Mutations in a nanobody designed against an actinomycete carrier domain

The target is a carrier domain-containing protein from Actinomycetes, and the sequence used may be a single domain of it. The site is a helical surface together with an adjoining loop, and the binder is a 114-residue nanobody (VHH). All structures and binding outcomes here are computational predictions, and none has been measured.

Target sequence: MWDESFGELLRKHLPLLESGDELTPDLSLRDFGLDSMGMVSLLSSLEDMYGVRFVDDALNDDNFATPETLWNALAAMR

Starting nanobody sequence: QVQLQESGGGLVQAGGSLRLSCAASGSSSGIKIGGWYRQAPGKQREFVAISYRDLKRYAGSVKGRFTISRDNAKNTVYLQMNSLEPEDTAVYYCNVEIANVQYWGQGTQVTVSA

In silico complex, binder last:
Amino acid sequence: MWDESFGELLRKHLPLLESGDELTPDLSLRDFGLDSMGMVSLLSSLEDMYGVRFVDDALNDDNFATPETLWNALAAMR
Amino acid sequence: QVQLQESGGGLVQAGGSLRLSCAASGSSSGIKIGGWYRQAPGKQREFVAISYRDLKRYAGSVKGRFTISRDNAKNTVYLQMNSLEPEDTAVYYCNVEIANVQYWGQGTQVTVSA
């Protein structure tokens, strides 16, 4: 399970997720509005927040599919 | 106040090349993320290319033909477009992130004639 800061950051990049909606581990990030600029902006914010540096291969559809896959990709780099 | 100055568009024959530039001014911060989008008549705006640090991504339709680059000293992002085809005809928009705020250019017309 991710920490509160991760969840708050993720919501800012999901324009189609309403304030009453649950941020579930399997929620499709793309379906809730994460586009190409959003992916890169989210990635940059995660690097700043957690002090990590994503490699080129980490910016892919599988890692950015759901909150859980993204959190796992982030945790693997720490 | 941040301002984006786009340049480099115009009319070119198929097979030709153009280099688009997008220079940012009015901010003490530099471009963190630089990108290009395009919109053809009657179509939705579509992603072309984006650059962040040493990471770059391209739309499949332009991969191998277009190259995004940046000059941090000039606070400018570029799009080198080679092997242009009539299907590349569109208004090209610069989209950048500076200090966690995203900005759009006014657009520059690229027309590729057969």

Numbering runs sequentially along each chain and follows no antibody scheme. At the start, the binder's Ile33 and Ile50 cover target Met37 and Val40, and its Tyr52 lies along the same helix. Binder Lys32 and Arg53 form salt bridges with target Asp48 and Glu47, respectively, while binder Leu55 and Arg57 meet the loop. Each design is compared with the parent, the best design up to that point. Mutations always refer to the binder.

Ile33Val + Arg57Tyr gives a better predicted binder. In CDR2, Arg57 rested against target Leu59 and hydrogen-bonded to its backbone. Tyr57 instead hydrogen-bonds to target Arg30 and Asp61 and lies against Ser36, Met39, Leu59 and Asn60. A ring tipped with a hydroxyl plausibly suits this mix of nonpolar and polar groups. In CDR1, the smaller Val33 keeps target Val40 but gives up Met37 and Ser41. Elsewhere, binder Tyr37 engages target Ser36 and Met37, and the Lys32 salt bridge is lost. The mutations are not separated here, and both pass into the new parent.

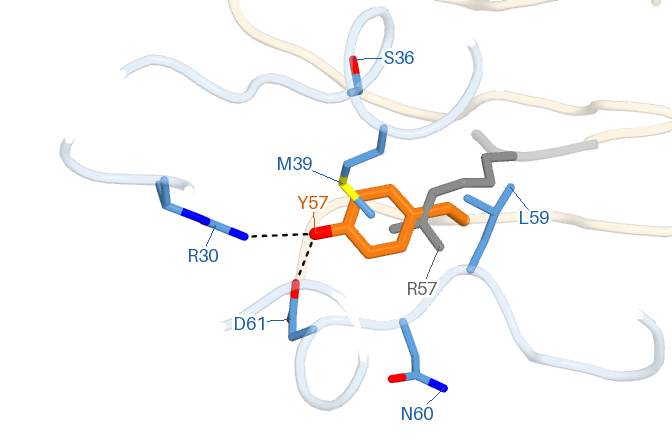
Arg57Tyr beside target Arg30, Ser36, Met39, Leu59, Asn60 and Asp61, with the old side chain in gray, the new one in orange and target residues in blue. Each close-up shows one of several predicted models, with close polar atoms joined by dashes; the text goes by what most predictions agree on, which may be fewer bonds.

Ser29Phe leaves predicted binding about the same. Neither side chain at this CDR1 position makes steady contact with the target, so the added ring apparently has nothing to cover. The parent is kept.

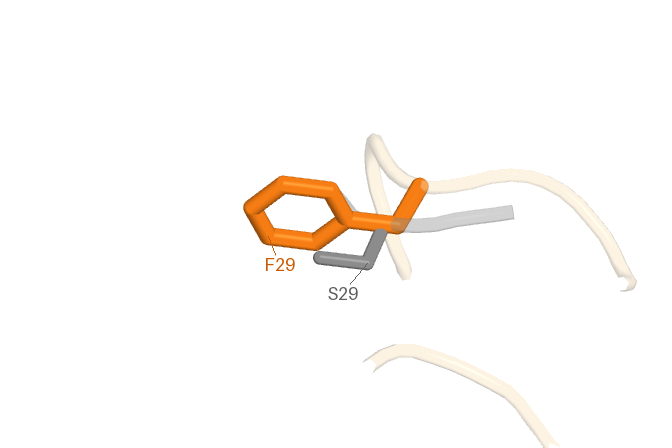
Ser29Phe, with no target residue near enough to be drawn.

Lys32Tyr + Asn95Phe is likewise expected to make little difference. Tyr32 hydrogen-bonds to target Ser44, which the lysine only grazed, and Phe95 in CDR3 turns a marginal contact with target Met37 into a fuller one. However, binder Tyr37 loses its hydrogen bond to target Ser36. Gains and losses may cancel, and neither mutation is retained.

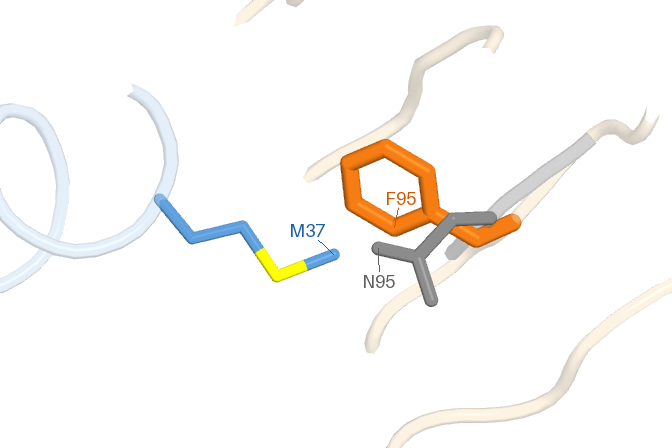
Asn95Phe next to target Met37.

Asp54Arg + Asn95Ile yields a poorer predicted binder. Arg54 in CDR2 forms a salt bridge with target Asp56, which looks attractive in isolation, but Ile95 finds no steady partner. The binder also loses the hydrogen bonds from Tyr37 to target Ser36 and from Arg53 to the backbone of target Phe54, along with the contact of Trp104 with target Met37. These losses may outweigh the new charge pair, though neither mutation can be blamed alone. The parent stands.

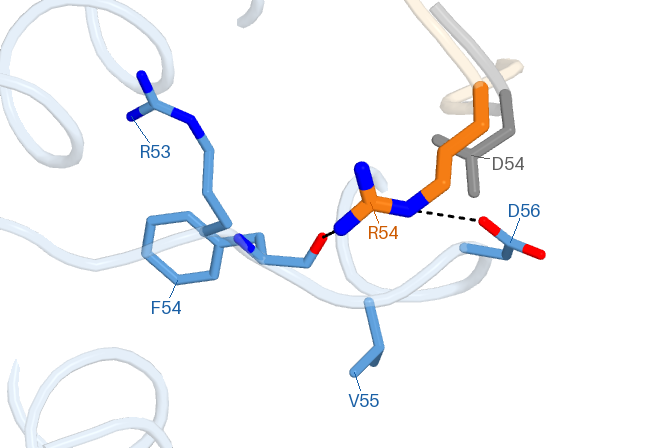
Asp54Arg near target Arg53, Phe54, Val55 and Asp56.

Lys32Thr is expected to help. The lysine only brushed target Ser44, and the threonine has no steady contact at all, although binder Ile50 now reaches target Ser36. The contacts offer little explanation. A long, flexible side chain may simply be unhelpful here once it has no salt bridge. This design becomes the parent.

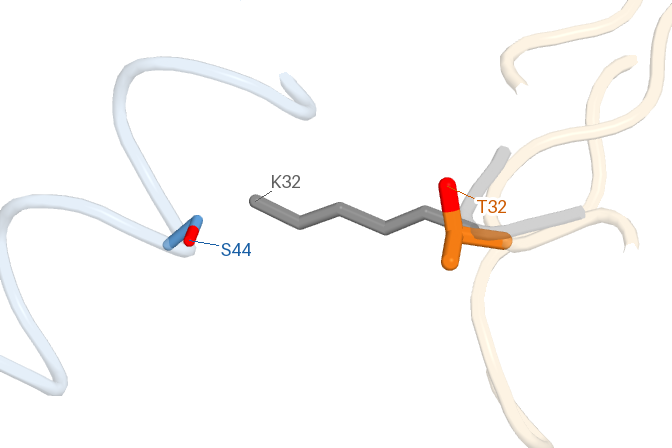
Lys32Thr near target Ser44.

With Val33Ile + Tyr57Lys, the nanobody is a far poorer predicted binder. Ile33 regains target Met37. Lys57 still touches target Met39 and Leu59 and forms a salt bridge with Asp61, but it lacks the tyrosine's hydrogen bond to Arg30 and brings a positive charge close to that arginine. Binder Tyr37 also loses its contacts with target Ser36 and Met37. A neutral group probably fits between opposite charges better than a cation does, although Ile33 may share the cost. Both mutations are discarded.

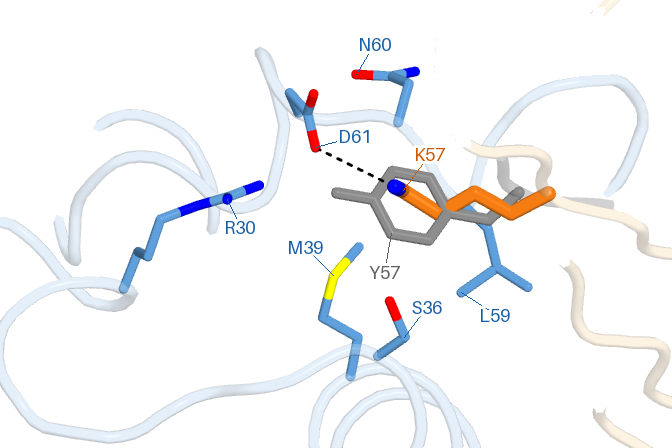
Tyr57Lys among target Arg30, Ser36, Met39, Leu59, Asn60 and Asp61.

Ala99Gly has essentially no predicted effect. This CDR3 position makes no steady contact with the target before or after losing its methyl group, and the parent is unchanged.

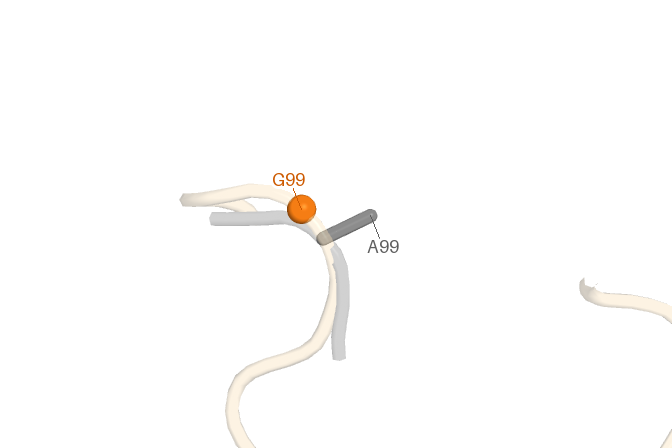
Ala99Gly, with no target residue within drawing range.

Glu97Leu + Ala99Gly + Val101Thr + Gln102His, all in CDR3, produces a better predicted binder. Positions 97, 99 and 101 have no steady target contact in either design. His102 settles against target Met37, which the glutamine scarcely reached, and binder Ile50 also picks up Met37, while Tyr57 loses target Ser36. Better coverage of the methionine is a reasonable explanation, since its flexible, sulfur-containing side chain associates readily with rings. Ala99Gly was neutral alone, but the other contributions cannot be separated. All four mutations are carried forward.

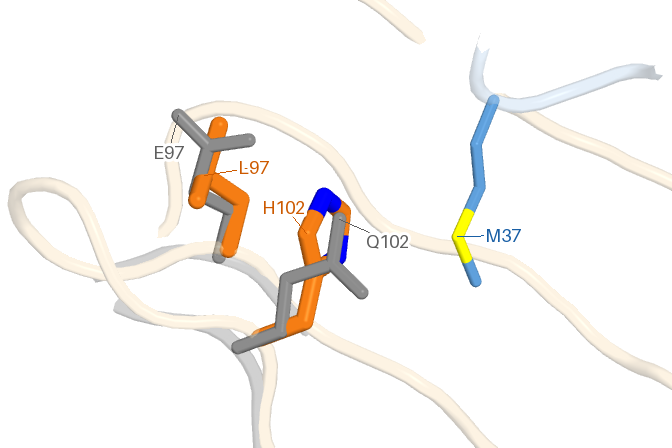
Gln102His and Glu97Leu, shown with target Met37.

Tyr57Ser is expected to hurt greatly. Serine touches target Leu59 and hydrogen-bonds to its backbone, but the tyrosine's bonds to Arg30 and Asp61 disappear, as does its coverage of Met39 and Asn60. Binder Ile50 also loses target Met37. This single mutation isolates the importance of Tyr57 and suggests that a hydroxyl is not enough without the ring that extends its reach and covers the surface. The parent keeps its tyrosine.

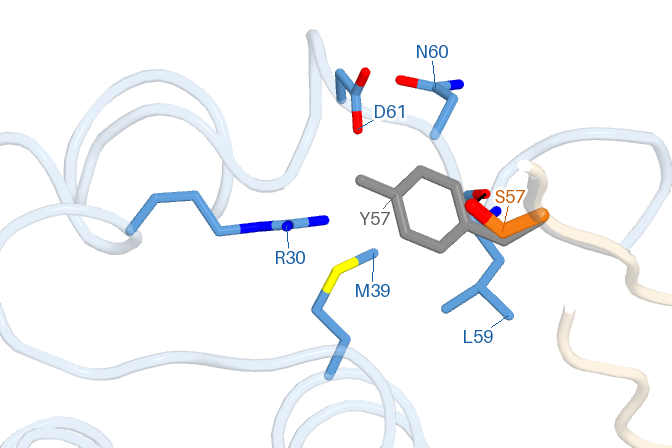
Tyr57Ser with target Arg30, Met39, Leu59, Asn60 and Asp61.

Val33Leu + Arg53Lys + Leu55Tyr + Tyr57Asn is a much poorer predicted binder. The complex cannot be modelled reliably, so only the old contacts are informative. In the parent, binder Arg53 pairs with target Glu47 and bonds to the Phe54 backbone, despite lying near the target's own Arg53. Binder Leu55 sits among target Leu43, Phe54, Val55 and Leu59, where a tyrosine might be too bulky. Losing Tyr57 could itself account for much of the decline, and the design is dropped.

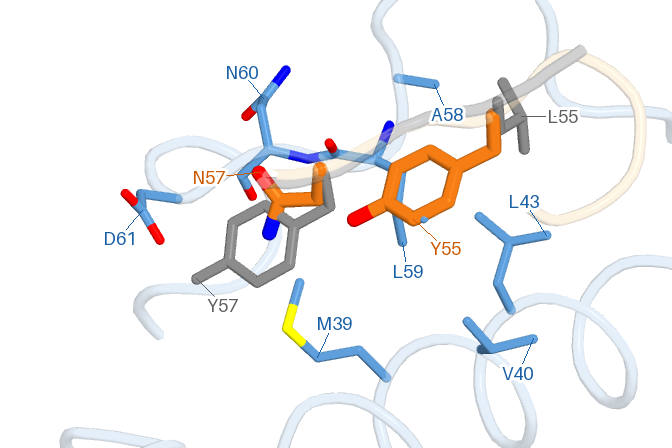
Leu55Tyr and Tyr57Asn, laid onto the parent's pose, with target Met39, Val40, Leu43, Ala58, Leu59, Asn60 and Asp61.

For Val33Ile + Ile50Leu, predicted binding is again far poorer. Ile33 touches target Val40 just as the valine did. Leu50 in CDR2 keeps target Ser36 and Val40 but loses Met37, as does binder Asn95. The contact changes are modest for so large a decline. An extra methyl group at 33 and shifted branching at 50 may disturb a close fit against the helix, but their effects are not separated. The parent is retained.

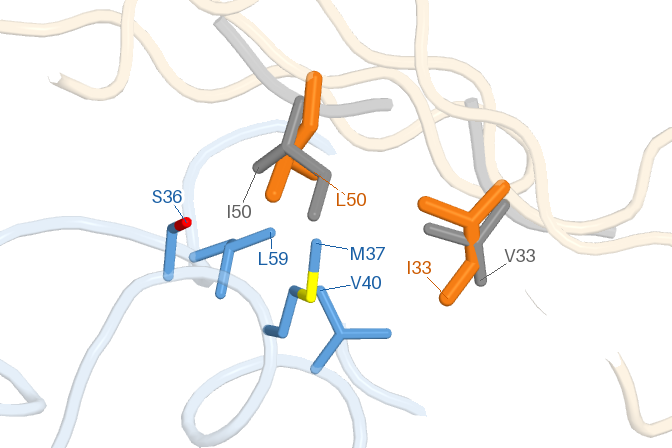
Ile50Leu and Val33Ile against target Ser36, Met37, Val40 and Leu59.

Asn95Gln is expected to hurt. The asparagine rests against target Met37, whereas the longer glutamine only skims it. Binder Val33 loses target Val40 and Ile50 loses target Ser36, although Tyr57 regains Ser36. The extra methylene may shift how the binder sits on the helix. Size alone is an unlikely cause, since an earlier design containing Phe95 was neutral. Asn95 stays.

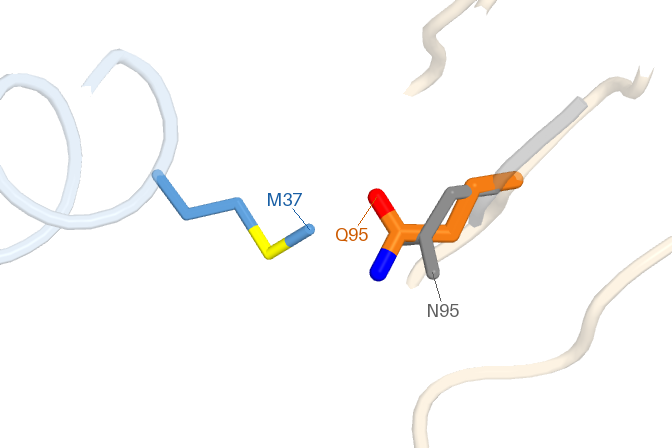
Asn95Gln beside target Met37.

Val33Phe + Ile50Phe + Asp54Arg + Tyr57Leu makes a far poorer predicted binder, and no dependable binding arrangement emerges. Large rings replace the compact side chains that met target Val40, and could crowd the helix. Leucine at 57 also cannot supply the tyrosine's hydrogen bonds to target Arg30 and Asp61. The individual effects are unknown, and nothing is carried forward.

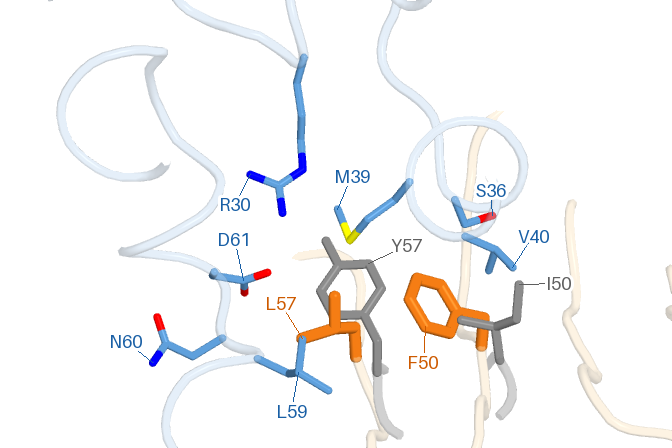
Tyr57Leu and Ile50Phe with target Arg30, Ser36, Met39, Val40, Leu59, Asn60 and Asp61.

Ile50Val + Tyr52Asp + Arg53Leu + Tyr57Ser is also expected to hurt severely, leaving the nanobody's placement uncertain. Tyr52 covered target Val40, Leu43 and Ser44, a largely nonpolar patch that should suit aspartate poorly, and Leu53 cannot pair with target Glu47. Because Tyr57Ser alone already causes a large predicted loss, this design says little about the other mutations. The parent remains.

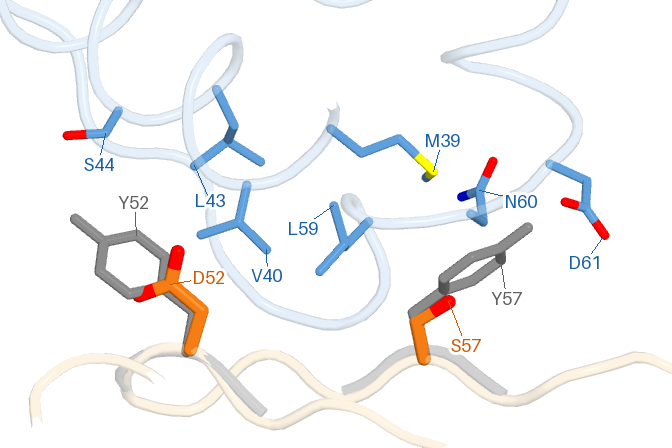
Tyr57Ser and Tyr52Asp, superimposed on the parent's pose, with target Met39, Val40, Leu43, Ser44, Leu59, Asn60 and Asp61.

Tyr52Ile + Leu55Met + Lys56Ser + Tyr57Phe gives a much poorer predicted binder. No trustworthy model of the complex is obtained. Phe57 keeps the ring but lacks the hydroxyl, consistent with a need for the hydrogen bonds to target Arg30 and Asp61. Yet the design also changes the side chains covering target Leu43, as well as a lysine at the edge of Leu59, so the hydroxyl's role is not isolated. It is set aside.

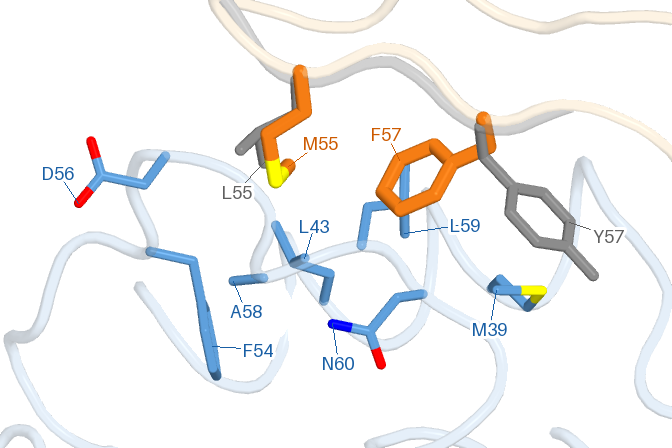
Tyr57Phe and Leu55Met, placed on the parent's pose, with target Met39, Leu43, Phe54, Asp56, Ala58, Leu59 and Asn60.

Asp54Glu leaves the binding prediction about level. The aspartate only grazed target Val55 and Asp56, while the longer glutamate forms a salt bridge with target Arg53. Such a pair at the rim of an interface may gain little over contact with water. The mutation is not adopted.

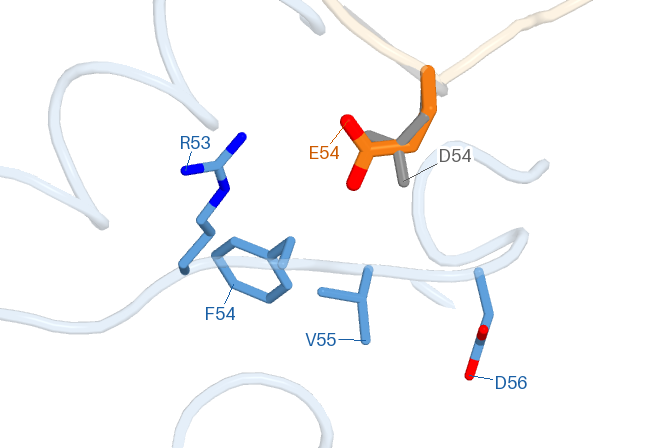
Asp54Glu near target Arg53, Phe54, Val55 and Asp56.

The best design overall carries Lys32Thr + Ile33Val + Arg57Tyr + Glu97Leu + Ala99Gly + Val101Thr + Gln102His. It is a far better predicted binder than the starting nanobody, and its interface is modelled with confidence.

Final nanobody sequence: QVQLQESGGGLVQAGGSLRLSCAASGSSSGITVGGWYRQAPGKQREFVAISYRDLKYYAGSVKGRFTISRDNAKNTVYLQMNSLEPEDTAVYYCNVLIGNTHYWGQGTQVTVSA

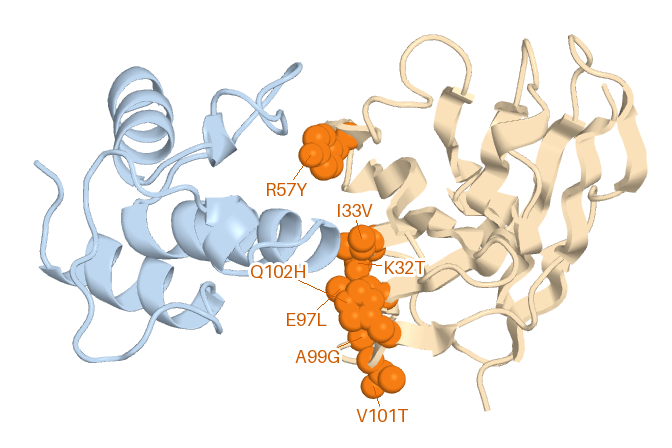
The final complex, with the target in pale blue, the binder in pale orange and side chains that differ from the start as orange spheres.

Against this target, the predictions most clearly favor tyrosine at binder position 57, where it covers target Met39 and Leu59 and hydrogen-bonds to Arg30 and Asp61. Every design that replaces it is a far poorer predicted binder, though only serine is tested alone. The favored interface also has compact, branched Val33 and Ile50 against target Val40, aromatic Tyr52 along the helix, aliphatic Leu55 in the nonpolar patch around target Leu43 and Phe54, and positively charged Arg53 opposite target Glu47. Support for these positions comes from contacts and combined mutations. Binder Tyr37, Ile50, Asn95, His102 and Trp104 surround target Met37, while Tyr37 and Phe47 meet target Ser36. At binder position 32, threonine is preferred to lysine.

The predictions argue against enlarging or reshaping the side chains at 33 and 50 together, against glutamine at 95, and against rebuilding several CDR2 contacts at once. Designs that add a salt bridge at 54 or 57 show no predicted gain, nor do the single mutations at 29 and 99, away from the interface.